Interviewer: How does a nanobody grip a site that mixes exposed aromatic rings, loop backbone and charged side chains? The target is a thioredoxin domain-containing protein from Chitinophagia.

Target sequence: MDSALNNLKTRFPGNSFLAEMEKGSQQQPEQPASGDSWVGKMVPELSMPDVNGKQVSISSFRGKFVLIDFWASWCGPCRMENPNVVKAFNEFKGKNFTILGVSLDKDRDSWKKAIAQDHLTWSHMSDLKYWNSQAVETFGFQGIPFNVLVDPSGKVIAQELRGEDLDNKLKQVLN

Starting nanobody: QVQLVESGGGLVQPGRSLRLSCAASGYSGIIFPMAWYRQAPGKQRELVASIAVGIGIKYADSVKGRFTISRDNGKNTVYLQMNSLKPEDTAVYYCNVKRSKYWGQGTQVTVSS

Modelled complex:
Amino acid sequence: MDSALNNLKTRFPGNSFLAEMEKGSQQQPEQPASGDSWVGKMVPELSMPDVNGKQVSISSFRGKFVLIDFWASWCGPCRMENPNVVKAFNEFKGKNFTILGVSLDKDRDSWKKAIAQDHLTWSHMSDLKYWNSQAVETFGFQGIPFNVLVDPSGKVIAQELRGEDLDNKLKQVLN
Amino acid sequence: QVQLVESGGGLVQPGRSLRLSCAASGYSGIIFPMAWYRQAPGKQRELVASIAVGIGIKYADSVKGRFTISRDNGKNTVYLQMNSLKPEDTAVYYCNVKRSKYWGQGTQVTVSS
């Protein structure tokens, strides 16, 4: 009995090996090679809780243009860009357009406070894991702020839009 | 893309100090985590120190108390101040961004009497 139990524990350590093999078969759109962009590719899926714990998914925004904005409350350059993002949101929200904020915060209260302070009145989600966030792995960006603009079909049509480039691109695609 | 250039290495006697620099280009206006690694001859590359806004600073046990990592956000430059150098610190030192698989030439540090 003891040797059979030890063999099972040695051979099957909690089934994590099989679980890792099954995870390897999950499909996400192929991440761009280093130095390449997402433009022209289908946006990968992410699903994370909002500030109230309700799950939000990128796929729930199909049918709209969506700017997916990767930021954090502790990110100075992100905070400096936020007024430009707010201006774009208010100008274009009535033209089948919205924004999804994806935060690299770890502290929920700091995240909520920054949303309020910067007037980021669109949908937000976070897994609250700083640089260990699933967003970093899935999108492959090395720093923030980072963004992708996604059309209603889920195709990325632009990325890394800041300042006037953001406004100009939205005018171009939303009339 | 990101270009990371290491400098500041050299030949020094045990007990002396060196300051390494890692200059980043292509990262203007963004925040990214950075780390120093080293590779001694015939050894695997190992983490020496890391710094990330929002997370903090970490050191390998072998360098705690002797090495200090710091960041000049205005210049996108990260430094490694190496005090009380030992022969065991002899290595090529590299800086890199988390998740990059591309490595520069590094900067050689040789500690020898």

Designer: It has to cover greasy surfaces without stranding polar groups. All structures and outcomes here are computed from modelled interfaces, not measured. Numbering runs sequentially along each chain, not by an antibody scheme.

Interviewer: Starting from that baseline, what does Ala52→Phe/Gly54→Ile do in CDR2?

Designer: The candidate underperforms in silico, with no reliable pose. Ala52 originally grazes target Trp131, and Gly54's backbone hydrogen-bonds to target Tyr130. Larger side chains may crowd those rings.

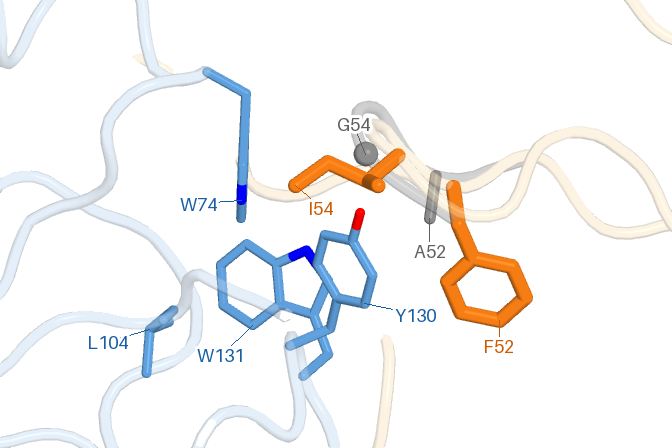
Ala52→Phe/Gly54→Ile on the earlier pose near target Tyr130 and Trp131, with old side chains gray, new ones orange and target residues blue. The close-ups each come from a single predicted structure, whose polar contacts are dashed; the text follows the consensus of the predictions, so the two can differ.

Interviewer: And Gly56→Asp/Lys98→Val, in CDR2 and CDR3?

Designer: It is predicted to be beneficial and becomes the baseline. Position 56 makes no lasting contact either way, and Val98 gives up lysine's hydrogen bond to target Asn132. The nanobody shifts, bringing its Ser100 against target Gln142 and its Arg99 off target Glu137. These contacts don't clearly explain the gain.

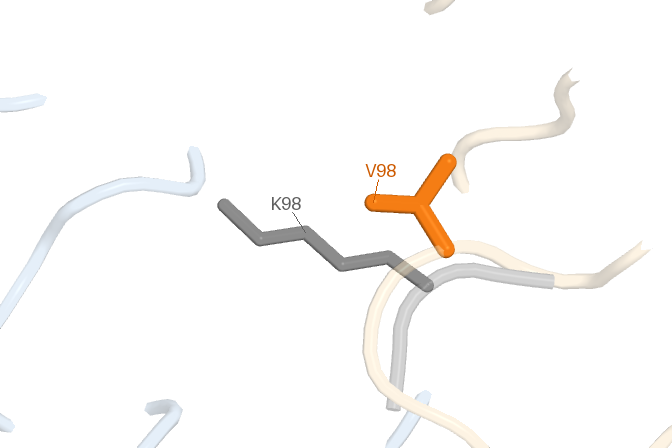
Lys98→Val, with the old binder overlaid on the new pose and no target residue close enough to draw.

Interviewer: What about Phe32→Gln/Val53→Gln?

Designer: That underperforms badly in silico, and no convincing pose emerges. In the baseline, CDR1's Phe32 brushes target Trp131, Gln142 and Gly143, while CDR2's Val53 rests on target Trp74. Polar amides probably suit those tryptophans poorly.

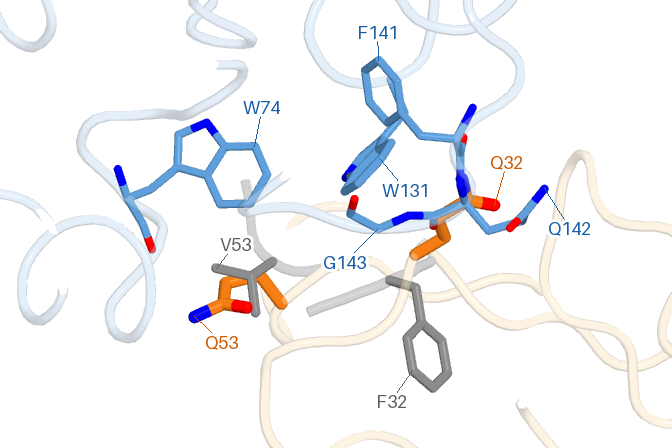
Phe32→Gln/Val53→Gln on the earlier pose, near target Trp74, Trp131 and Gln142.

Interviewer: How does Gly54→Arg/Tyr102→Ile fare?

Designer: It is predicted to be strongly deleterious, leaving the pose uncertain. Gly54 only skims target Tyr130, and CDR3's Tyr102 has no regular partner. Position 54 may again lack room, though neither swap is isolated.

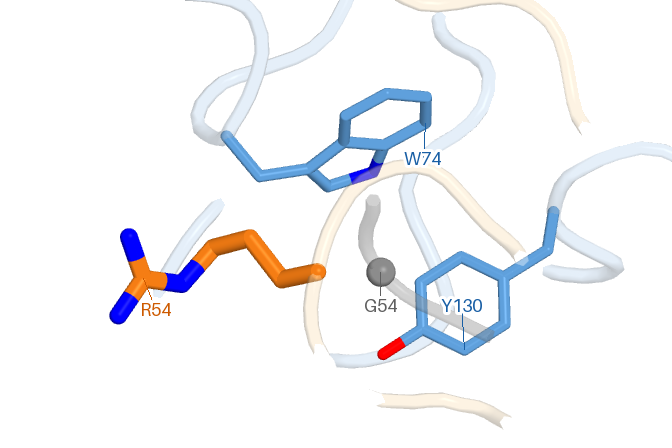
Gly54→Arg on the earlier pose, near target Trp74 and Tyr130.

Interviewer: What happens with Gly29→Leu/Phe32→Leu in CDR1?

Designer: The pair underperforms by a wide margin in silico and cannot be placed reliably. Gly29's backbone hydrogen-bonds to target Arg162 in the baseline, and leucine might restrict that stretch of loop. The effect of trimming Phe32 can't be separated out.

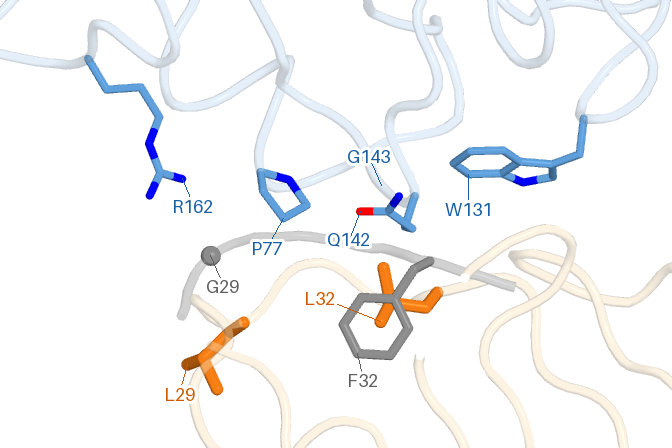
Gly29→Leu/Phe32→Leu on the earlier pose, near target Trp131, Gln142 and Arg162.

Interviewer: And Ile55→Asp/Arg99→Glu?

Designer: This is predicted to be highly deleterious, with no dependable pose. CDR2's Ile55 lies against target Tyr130 and Trp131, and CDR3's Arg99 against target Val136. Both become acids, and Glu99 might be repelled by nearby target Glu137.

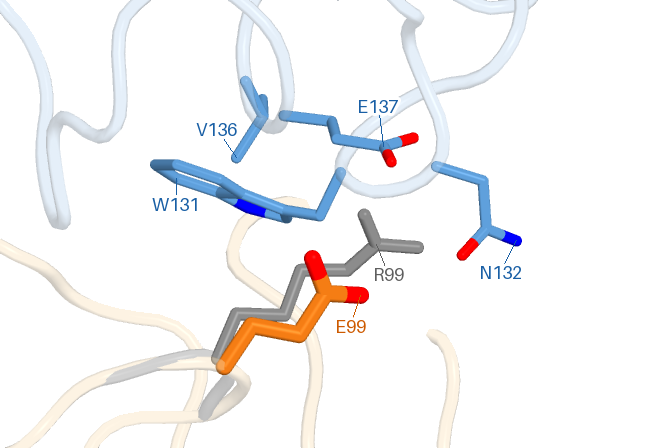
Arg99→Glu on the earlier pose, near target Val136 and Glu137.

Interviewer: What about Ile55→Val/Arg99→Ser at the same positions?

Designer: It underperforms in silico. Val55 loses isoleucine's aromatic partners, and Ser99 leaves target Val136, merely grazing Phe141 and Gln142. The binder moves, and its Gly29 loses the bond to Arg162. The shorter side chains may lack reach.

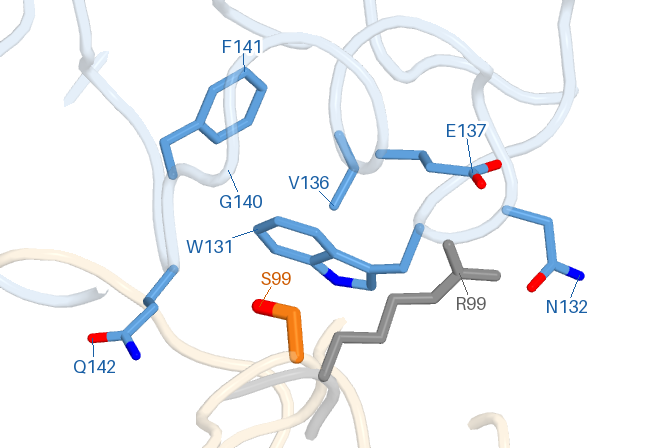
Arg99→Ser, with target Val136, Phe141 and Gln142.

Interviewer: How about Phe32→Trp/Pro33→Glu in CDR1?

Designer: The candidate is predicted to be deleterious. Trp32 settles against target Trp131 and forms a backbone hydrogen bond with Gln142, while Glu33 loses proline's contact with Trp131. Binder Tyr27 gains bonds to the backbone of target Gly143 and Ile144, but binder residues 29 to 31 lose contacts. The new bonds apparently don't compensate.

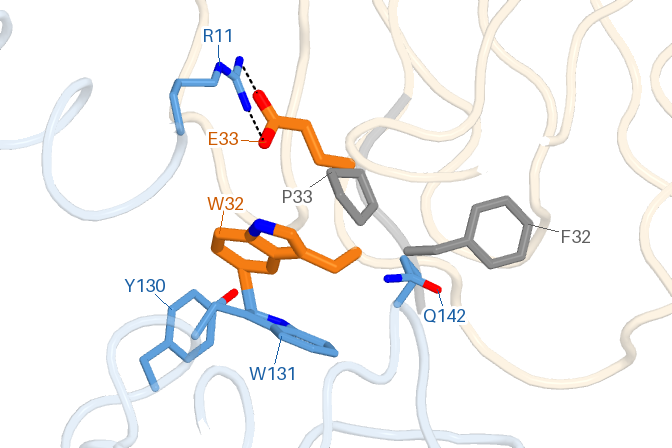
Phe32→Trp/Pro33→Glu near target Trp131 and Gln142, with the old binder overlaid on the new pose.

Interviewer: And Phe32→Leu/Pro33→Gly?

Designer: This outperforms the baseline in silico and replaces it. Leu32 nestles among target Leu104, Val136, Phe141, Gln142 and Gly143, with a backbone bond to Gln142, while Gly33 lets go of Trp131. Tyr27 and residues 29 to 31 gain and lose the same contacts as in the previous candidate, so leucine's fit in this greasy pocket is a plausible difference. Since Leu32 fares poorly with Leu29 and Pro33, it may need glycine's flexibility nearby.

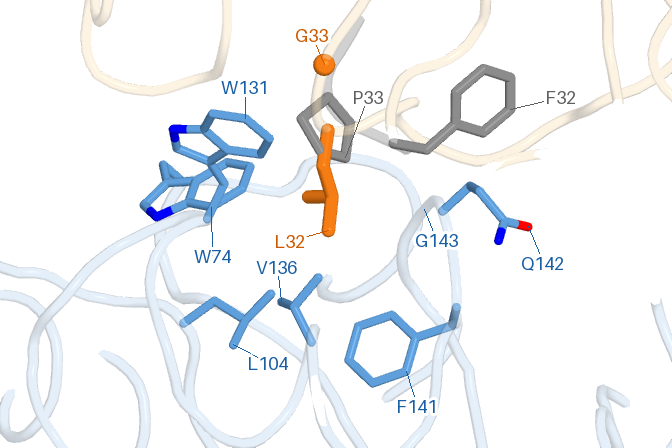
Phe32→Leu/Pro33→Gly, with target Leu104, Val136, Phe141 and Gln142.

Interviewer: What does Tyr27→Val/Asp56→Leu do?

Designer: It underperforms in silico. Tyr27 in CDR1 bonds to the backbone of target Gly143 and Ile144, and Asp56 in CDR2 now hydrogen-bonds to target Trp131. Neither replacement side chain can hydrogen-bond, and neither holds a contact. Binder Val53 also slips off Trp131.

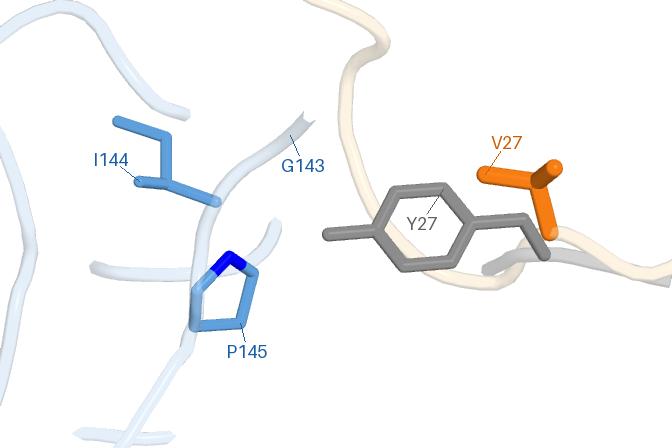
Tyr27→Val, with target Gly143, Ile144 and Pro145.

Interviewer: And Ser28→Tyr/Ile31→Asn in CDR1?

Designer: That is predicted to be severely deleterious, and the pose is unresolved. Baseline Ser28 hydrogen-bonds to target Arg162, while Ile31 lightly touches target Gln142 and Gly143. Ile31 might help shape the loop, but the contacts leave the cause open.

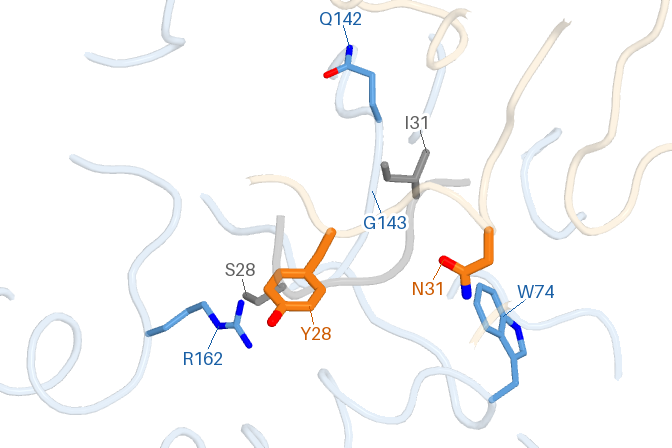
Ser28→Tyr/Ile31→Asn on the earlier pose, near target Gln142, Gly143 and Arg162.

Interviewer: How does Tyr27→Pro/Gly29→Leu compare?

Designer: It underperforms the baseline in silico. Pro27 only brushes target Arg162, forfeiting tyrosine's bonds, and Leu29, like glycine, just skims the area around target Pro145. Binder Ser28 and Asp56 lose their hydrogen bonds too, suggesting that Tyr27 steadies the whole pose.

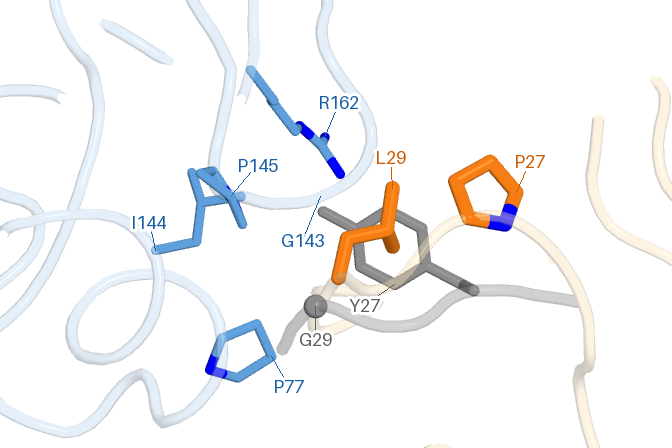
Tyr27→Pro/Gly29→Leu, with target Gly143, Pro145 and Arg162.

Interviewer: What about Gly29→Lys/Ala52→Tyr?

Designer: The pair is predicted to be deleterious. Lys29 forms a salt bridge with target Glu160 and lies along Gly143, Ile144 and Pro145, while Tyr52 keeps alanine's contact with target Trp131. But binder Tyr27 loses its hold on that same backbone, which may cost more than the salt bridge returns.

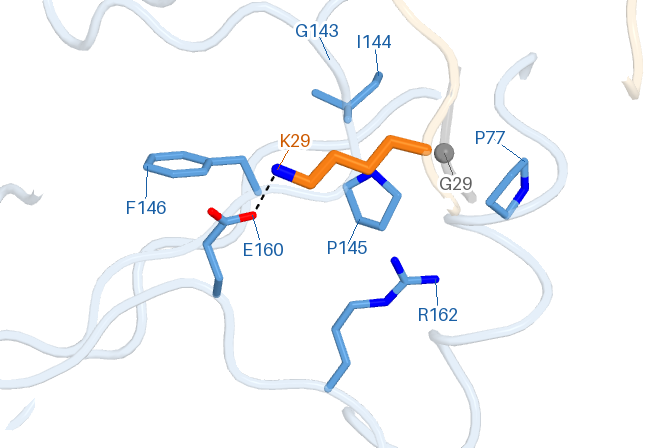
Gly29→Lys, with target Gly143, Ile144, Pro145 and Glu160.

Interviewer: And Ser28→Gly/Leu32→Thr?

Designer: It underperforms heavily in silico, with no trustworthy pose. Glycine removes the hydroxyl available to target Arg162, and threonine is probably too short and polar for the pocket that Leu32 fills.

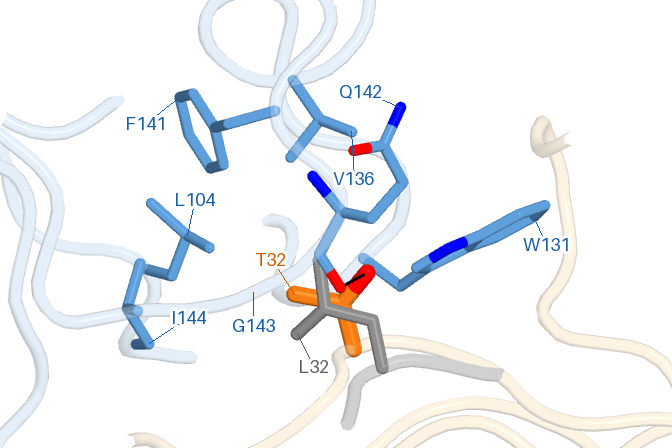
Leu32→Thr, with target Leu104, Trp131, Val136 and Phe141.

Interviewer: What comes of Ser28→Arg/Ile55→Asp?

Designer: It is predicted to be beneficial, giving a new baseline. Arg28 lies against target Arg162 and keeps a hydrogen bond to it, through its own backbone. Arginines can stack despite their like charges, which may apply here. Binder Tyr27 also gains packing on target Ile144. Ile55 is already off the target in this baseline, as is Asp55, perhaps explaining why the acid is now tolerated.

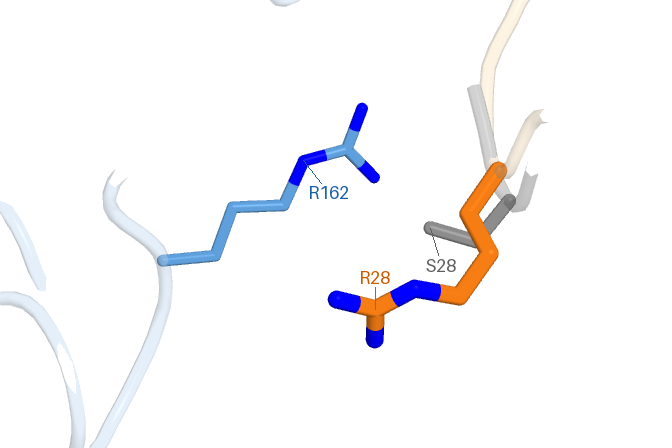
Ser28→Arg, with target Arg162.

Interviewer: How about Val53→Ala/Lys58→Arg in CDR2?

Designer: This greatly underperforms in silico. Ala53 still meets target Trp74 but trades packing on Trp131 for backbone bonds to Tyr130 and Trp131. Position 58 stays out of contact, and binder Arg99 loses its backbone bond to target Gln142. The new bonds seem a poor substitute for valine's coverage.

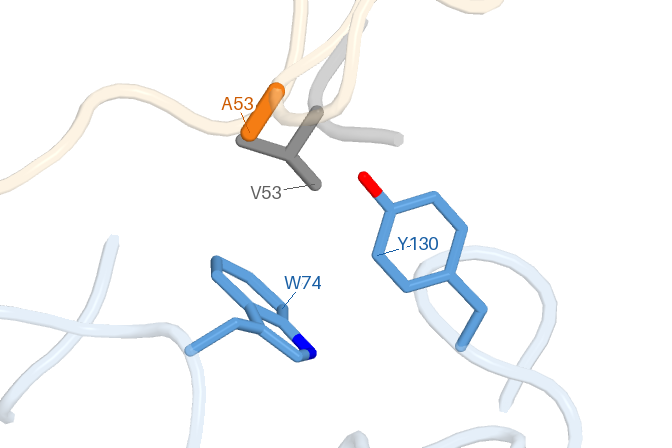
Val53→Ala near target Trp74 and Tyr130, with the old binder overlaid on the new pose.

Interviewer: And Ile31→Trp/Ser100→Leu?

Designer: The prediction is strongly deleterious. Trp31 presses on target Gln142, which isoleucine only grazes, while Leu100 in CDR3 loses serine's contact there. Binder Tyr27 loosens its grip on target Ile144 and Pro145, and Val98 leaves target Trp131. The added bulk may push the loops out of place.

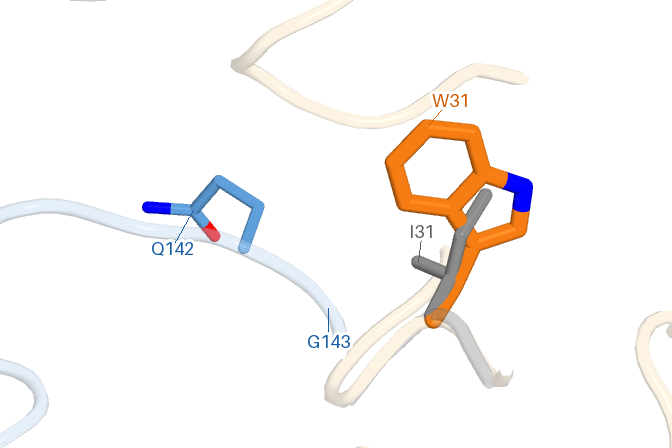
Ile31→Trp, with target Gln142 and Gly143.

Interviewer: What does Val53→Tyr/Arg99→Leu do?

Designer: It underperforms sharply in silico. Tyr53 abandons the target's Trp74 and Trp131 for Tyr130, and Leu99 loses the backbone bond to target Gln142, just brushing it and Ser34. Valine's size seems to suit the tryptophans, although both swaps could contribute.

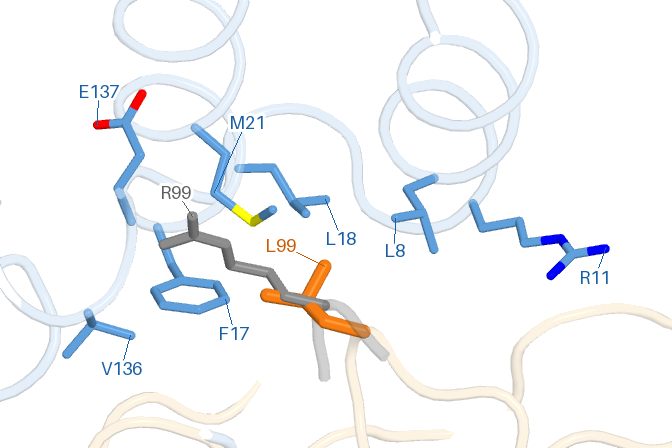
Arg99→Leu, with target Phe17, Val136 and Glu137.

Interviewer: Which design comes out best overall?

Designer: The one carrying Ser28→Arg/Phe32→Leu/Pro33→Gly/Ile55→Asp/Gly56→Asp/Lys98→Val. It far outperforms the start in silico, with a confidently modelled interface.

Final sequence: QVQLVESGGGLVQPGRSLRLSCAASGYRGIILGMAWYRQAPGKQRELVASIAVGDDIKYADSVKGRFTISRDNGKNTVYLQMNSLKPEDTAVYYCNVVRSKYWGQGTQVTVSS

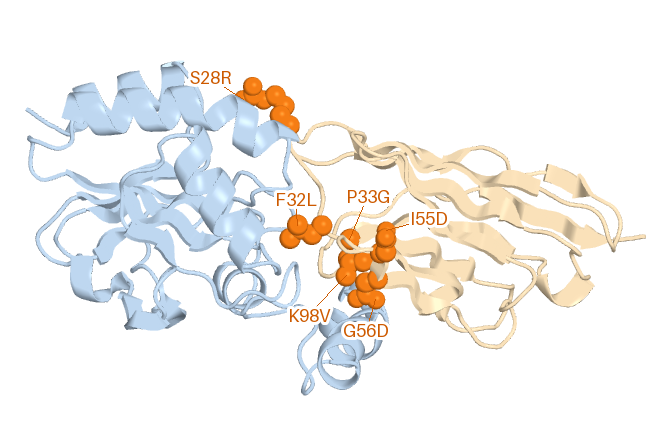
The final complex, with the target pale blue, the binder pale orange and side chains that differ from the start as orange spheres.

Interviewer: So what does this target want from a binder?

Designer: The predictions favor a CDR1 fitted along the target's Gln142 to Pro145 loop. Tyr27 bonds to its backbone, Ile30 bonds to Ile144 while covering Trp74, Cys75 and Pro77, and Leu32, followed by glycine, fills the hydrophobic pocket. Arg28 lies against target Arg162.

They also favor compact nonpolar side chains at binder positions 52, 53 and 98 against target Trp131, with Asp56 as its hydrogen-bond partner. Binder Val97, Arg99 and Ser100 gather around target Gln142.

Candidates fare worse when they enlarge Gly29, Ala52 or Gly54, put a polar residue at 32, or replace Tyr27, Ile31, Val53 or Arg99. Because the swaps come in pairs, these preferences are inferences, but an added salt bridge or hydrogen bond is not enough when existing contacts are displaced.